The target is a DUF695 domain-containing protein from Xanthomonadaceae.

Target sequence: MDTDRQDWTLYDTDDAEDGPRVWQIREAFPDGLKPAAFPVAVIVEWQYADEGLPDPDTLAALHAFEADLAPLDAPEGDALLTHVIRGGGISELCWYVRDQEAFMQGFNQVLAGKPRYPLAIEFLEDPEWDYRRSIVENFAH

Starting nanobody, numbered sequentially along the chain: QVQLVETGGGLVQPGGSLRLSCTASGFDENTVLLTWYRQAPGKQRELVAVIHARSSDRNYTDSVRGRFTISRDNTKNMVYLQMNSLKPEDTAVYYCNVGSSTSWGQGTQVTVSS

A model of the two together, with the target as the first chain:
Amino acid sequence: MDTDRQDWTLYDTDDAEDGPRVWQIREAFPDGLKPAAFPVAVIVEWQYADEGLPDPDTLAALHAFEADLAPLDAPEGDALLTHVIRGGGISELCWYVRDQEAFMQGFNQVLAGKPRYPLAIEFLEDPEWDYRRSIVENFAH
Amino acid sequence: QVQLVETGGGLVQPGGSLRLSCTASGFDENTVLLTWYRQAPGKQRELVAVIHARSSDRNYTDSVRGRFTISRDNTKNMVYLQMNSLKPEDTAVYYCNVGSSTSWGQGTQVTVSS
Repeated sequence: MDTDRQDWTLYDTDDAEDGPRVWQIREAFPDGLKPAAFPVAVIVEWQYADEGLPDPDTLAALHAFEADLAPLDAPEGDALLTHVIRGGGISELCWYVRDQEAFMQGFNQVLAGKPRYPLAIEFLEDPEWDYRRSIVENFAH
Repeated sequence: QVQLVETGGGLVQPGGSLRLSCTASGFDENTVLLTWYRQAPGKQRELVAVIHARSSDRNYTDSVRGRFTISRDNTKNMVYLQMNSLKPEDTAVYYCNVGSSTSWGQGTQVTVSS
């Protein structure tokens, strides 16, 4: 999915220890946005392989999954997608949300009737957005 | 229920090194993040480092980037924090965490003082 907005930056890395990664990072948010209003990081990981970047069939499936979830990114609403990362056999999506339970109801509704995807989902109380910051700061400079 | 035991803290001179260890029960195949936090006197607990359990991606706060390294032992429920070039501002109690657990261990005190 190509974002046409300067709100997002794409990085490619290939660390000798970790291998190749593709990072899509949201870097701009509405003026006056307060991280504490979105205090929960919802981290969704899809394990597509043991290592490496996805092959073409897997990438197509990941893109379809992301397209199904696109309505959950609601800049004037209750959730903000902050990054999408692929590599090491893992695709990770992260939202910061106002309310965990409400977000998960919407998440499950969007996926209703879809195949059962091999997901791991974690929630992090992160009112200062430290997790996002730790990712963004890898690319400062 | 998650049980966390941090070890390896101590008193060290500026510029010194320490290696912290964390034994964590409650790892499973659905665990996404393994983290180190620290809390200095009178301050809130803050994130220091993250390693992703599956992808091994590592992330750090700016104050420690290049000096600290998070790692894990793939054959054990162990997480490590190698701390090099320690500074007085690194003085804190250090805590590990597994996933989104709200249970915390006792932590391990790191004191950097001449």

Every structure and binding outcome here is a computational prediction, and none has been measured.

We begin with D57F+R58K in the binder's CDR2, and what this is predicted to do to binding is weaken it. D57 has a salt bridge with the target's R21, and R58 pairs with the target's E17 and D18. F57 lies against R21 and I85 instead, while K58 only grazes N138. Losing both sets of charge pairs probably outweighs the new packing. The starting design remains our template, the best so far.

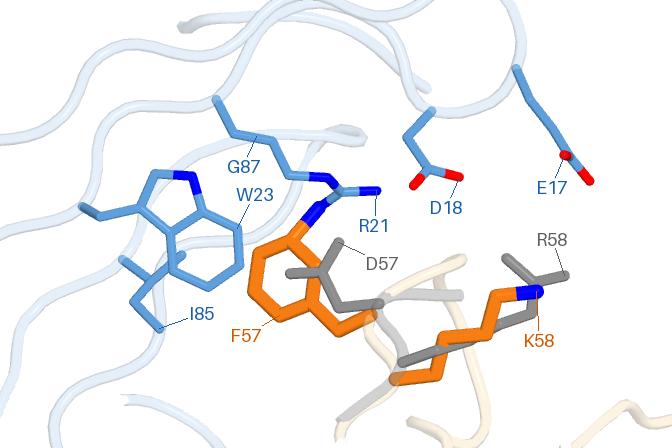
D57F+R58K near target E17, D18, R21 and I85, with old side chains gray, new ones orange and target residues blue. Throughout, dashed lines are the polar contacts of just the one model drawn; the discussion ignores those that don't recur across predictions.

For S56D+G99Y, the predicted affinity is badly compromised. Binder S56, in CDR2, only brushes the target's D18, and G99, in CDR3, only brushes E122. The variant cannot be placed reliably, so we can only suspect repulsion at 56 or crowding at 99.

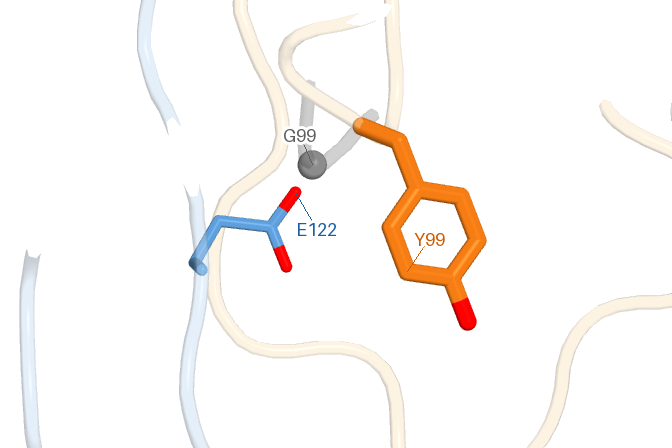
G99Y beside target E122.

If we introduce T31A+R58Y, we expect looser binding. Position 31, in CDR1, hardly meets the target's E122 either way. Y58 gives up arginine's salt bridges to rest on target R21, I85, G87 and I90. The binder shifts, and its L33 and H52 no longer pack against the target's Y131, which may be part of the cost.

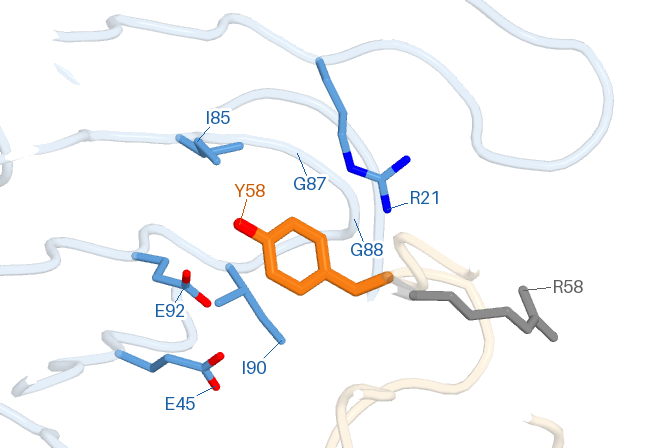
R58Y near target R21, I85, G87 and I90, with the old binder laid onto the new pose.

As a result of V50F+D57N, modelled affinity falls sharply. In CDR2, F50 sits against the target's Y131 as valine does, but neutral N57 trades the R21 salt bridge for a hydrogen bond to target S134. The pose moves, and binder H52 loses its hydrogen bonds to E92 and Y131. Added bulk or lost charge could be responsible.

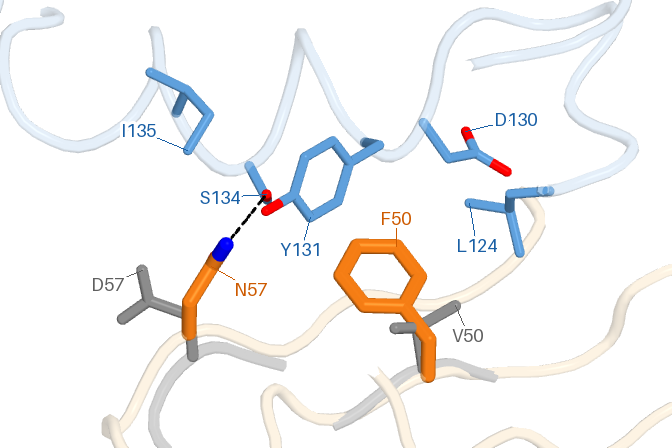
V50F+D57N near target L124, Y131 and S134, with the old binder laid onto the new pose.

The H52Y+R58Y variant is predicted to bind much less tightly than the template. It replaces both the histidine linking target E92 and Y131 and the arginine paired with E17 and D18. No trustworthy pose emerges; perhaps two tyrosines cannot reproduce those polar contacts.

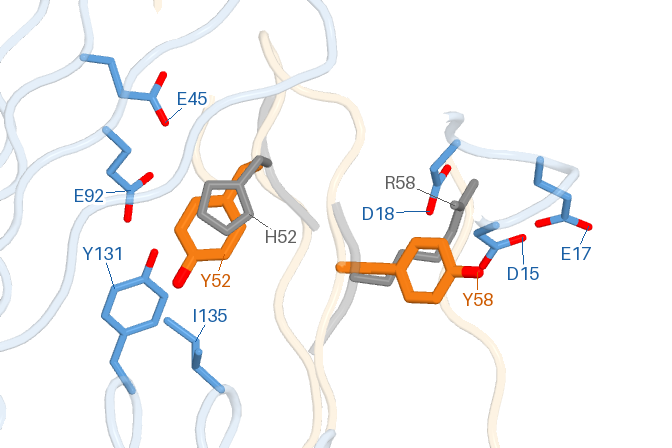
H52Y+R58Y near target E17, D18, E92 and Y131, with the variant laid onto the earlier design's pose.

What N30Y+T31D does to computed binding is weaken it greatly. Before and after, these CDR1 positions just skim the target's A120 and E122, respectively. An aspartate near E122 could be unwelcome, but the contacts do not explain so large a loss.

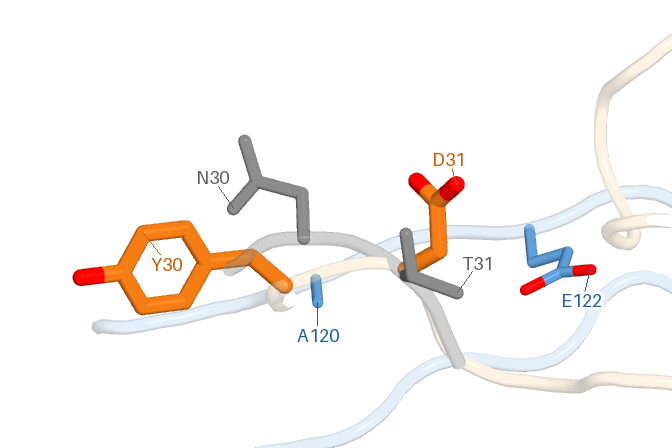
N30Y+T31D beside target A120 and E122.

With N30I+G99D, expected affinity is severely compromised. Binder N30 and G99 lie at the fringe, near target A120 and E122, and the variant has no dependable pose. Both replacements of G99 come with this result, so the loop may need glycine's small size or flexibility, though each has a companion edit.

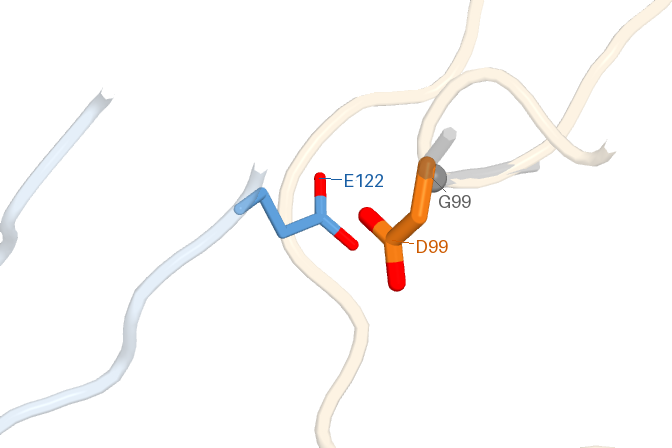
G99D beside target E122, with the variant laid onto the earlier design's pose.

If we introduce R54Y+N59H in CDR2, the model shows much looser binding. R54 leans on the target's I90, whereas Y54 finds no lasting partner. N59 touches S134 and hydrogen-bonds to N138 on a target helix; H59 spreads across Y131, S134 and I135, bonding to S134. Meanwhile binder H52 loses its bond to E92, and both it and L33 lose their packing on Y131. Gains along the helix apparently do not cover these losses.

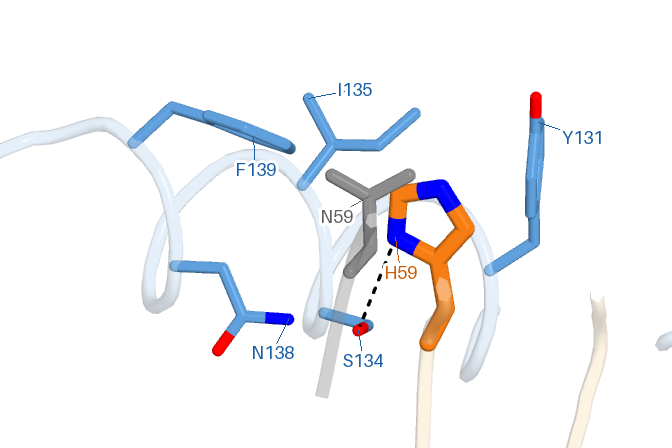
N59H among target Y131, S134, I135 and N138.

As a result of H52G+R58K, predicted affinity drops steeply. Glycine has no side chain to reach the target's E92 and Y131, and lysine keeps the charge at 58 but offers fewer hydrogen bonds to E17 and D18. With no credible pose, these remain possible reasons.

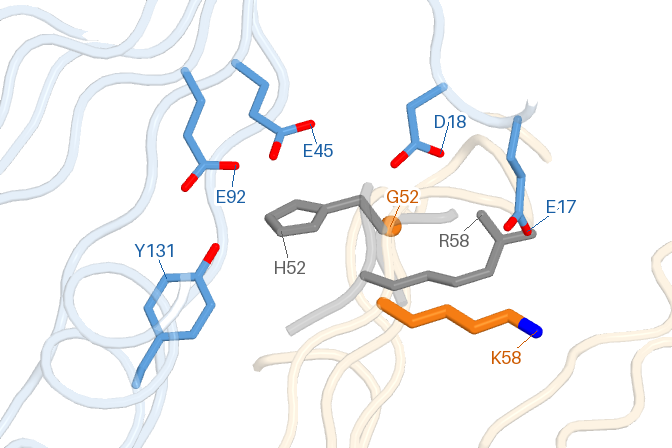
H52G+R58K near target E17, D18, E92 and Y131.

The N30E+L33T variant should, by prediction, bind far less tightly than the template. Binder L33, in CDR1, nestles against target I43 and Y131 while its backbone bonds to E122. Threonine is shorter and more polar, and E30 adds negative charge near an acidic surface. Either might explain why the model settles on no pose.

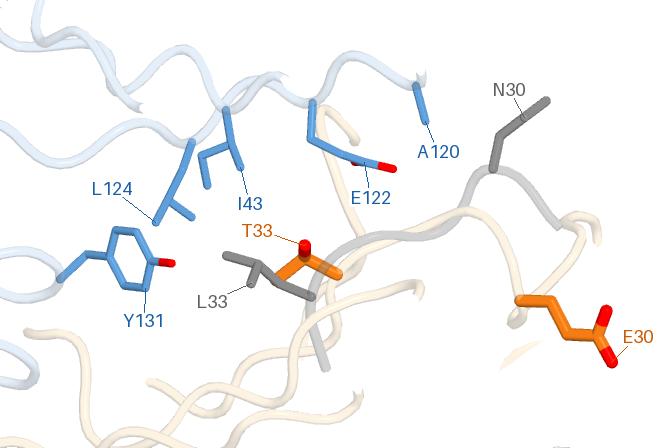
N30E+L33T near target I43, A120, E122 and Y131.

What H52R+S55T is predicted to do to binding is strengthen it. Binder R52 turns histidine's hydrogen bond with the target's E92 into a salt bridge and still bonds to Y131. T55 rests on target I90 as serine does, though the backbone bond to R21 goes, as does the bond from binder N59 to N138. The new charge pair is a plausible source of the gain, but the edits are not tested apart. We carry both forward as the new template.

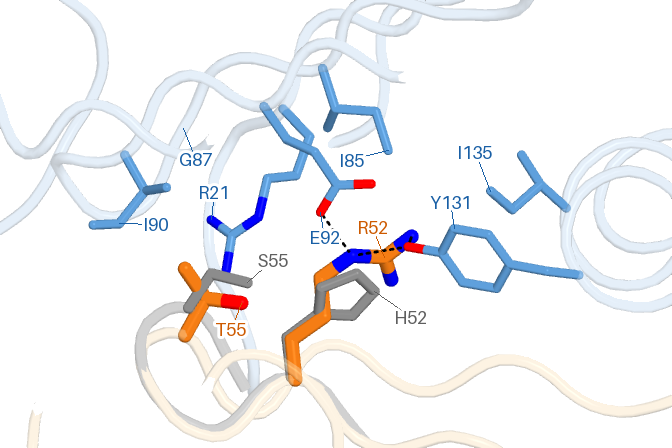
H52R+S55T near target R21, I90, E92 and Y131.

For L33Y+T55W, computed affinity is heavily compromised. Binder Y33 keeps the target's I43 but loses Y131 and the backbone bond to E122. W55 reaches well beyond I90, covering target D18, R21, I85, G87 and E92 too. Yet binder V50 leaves Y131, and R54 loses the salt bridge it makes with E45 in the template. A larger footprint at one position seems a poor exchange for the surrounding fit.

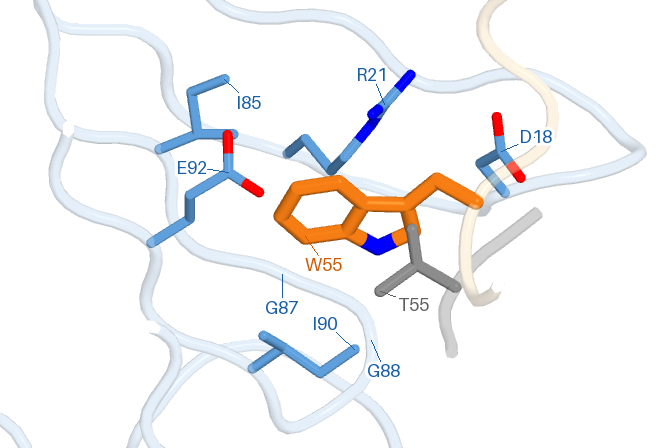
T55W among target D18, R21, I85, I90 and E92.

If we introduce R52H+D57L, we expect much looser binding. The restored histidine hydrogen-bonds to target E92 and Y131, without arginine's salt bridge. L57 lies on target D18, R21 and W23, removing aspartate's repulsion with D18 but also its attraction to R21. Two salt bridges vanish together, which probably accounts for the drop.

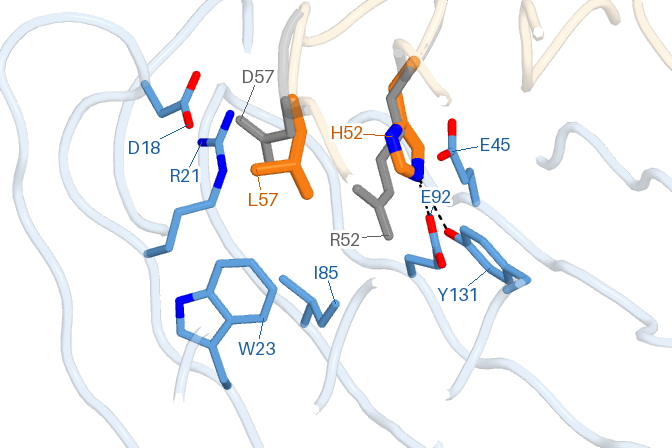
R52H+D57L near target R21, W23, E92 and Y131.

As a result of V32I+S100Q, modelled affinity increases. In CDR1, isoleucine keeps valine's packing on target E45, A120 and E122 and its backbone bond to E122, and the extra carbon brings I43 and I121 within reach. In CDR3, S100 bonds to the backbone of target F123; the longer Q100 bonds to that of I121 and lies along E122 and F123. Binder T55 also regains the backbone bond to R21. Both edits appear to fit the same target strand more closely, and both join the template.

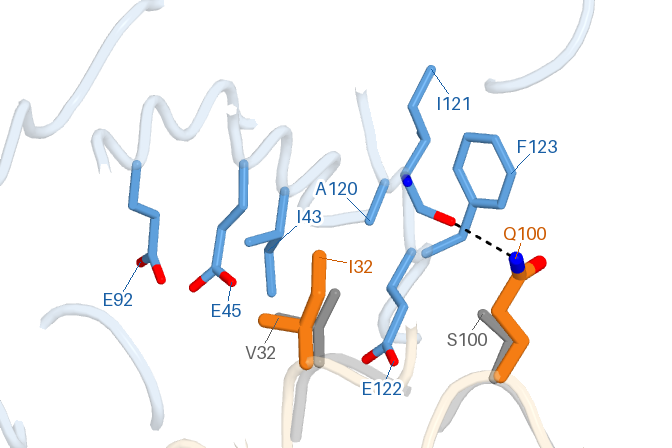
V32I+S100Q near target I43, E45, A120, I121, E122 and F123.

The I32E+D57E variant is predicted to bind far less tightly than this template, which we keep. The first edit puts an acid where isoleucine packs beside the target's E45 and E122, inviting repulsion. The second retains the charge that pairs with R21 but lengthens its reach. No reliable pose results, so we cannot divide the cost between them.

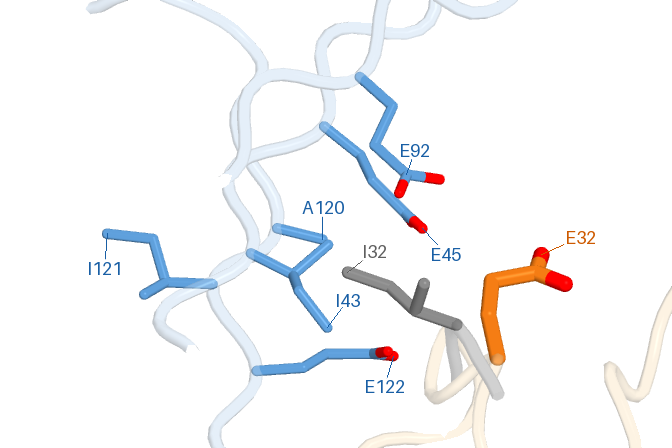
I32E near target I43, E45, A120 and E122.

The best design overall carries V32I+H52R+S55T+S100Q. It has a confidently modelled interface and is predicted to bind far better than the starting nanobody.

Its sequence is: QVQLVETGGGLVQPGGSLRLSCTASGFDENTILLTWYRQAPGKQRELVAVIRARTSDRNYTDSVRGRFTISRDNTKNMVYLQMNSLKPEDTAVYYCNVGQSTSWGQGTQVTVSS

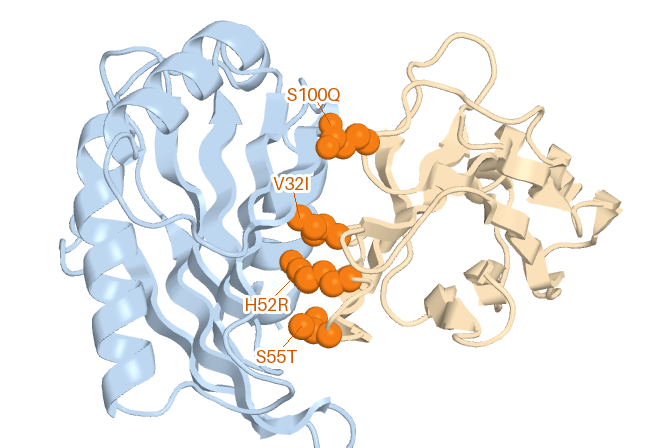
The whole final complex, with the target pale blue, the binder pale orange and side chains that differ from the start as orange spheres.

So what does this target want? Since the edits come in pairs, the preferences for single positions are inferences. The predictions favor medium-sized aliphatic side chains at binder 32 and 33: isoleucine and leucine against the target's I43, with backbone bonds to E122. Glutamine at 100 follows that same strand, while binder L33, L47, V50 and R52 gather around the target's Y131.

In CDR2 they favor matched charges: binder R52 with target E92, R54 with E45, and D57 with R21, plus a small residue such as threonine at 55 against I90. Arginine at 58 also looks worth keeping, although its starting salt bridges are not among the best design's main contacts. Binder N59, D62 and R65 complete the interface along the target helix from S134 to N138.

They disfavor adding acids near the target's acidic residues, replacing G99, and exchanging charge pairs or snug contacts for bulky aromatics. A side chain that touches more of this target helps little if its neighbors lose their hold.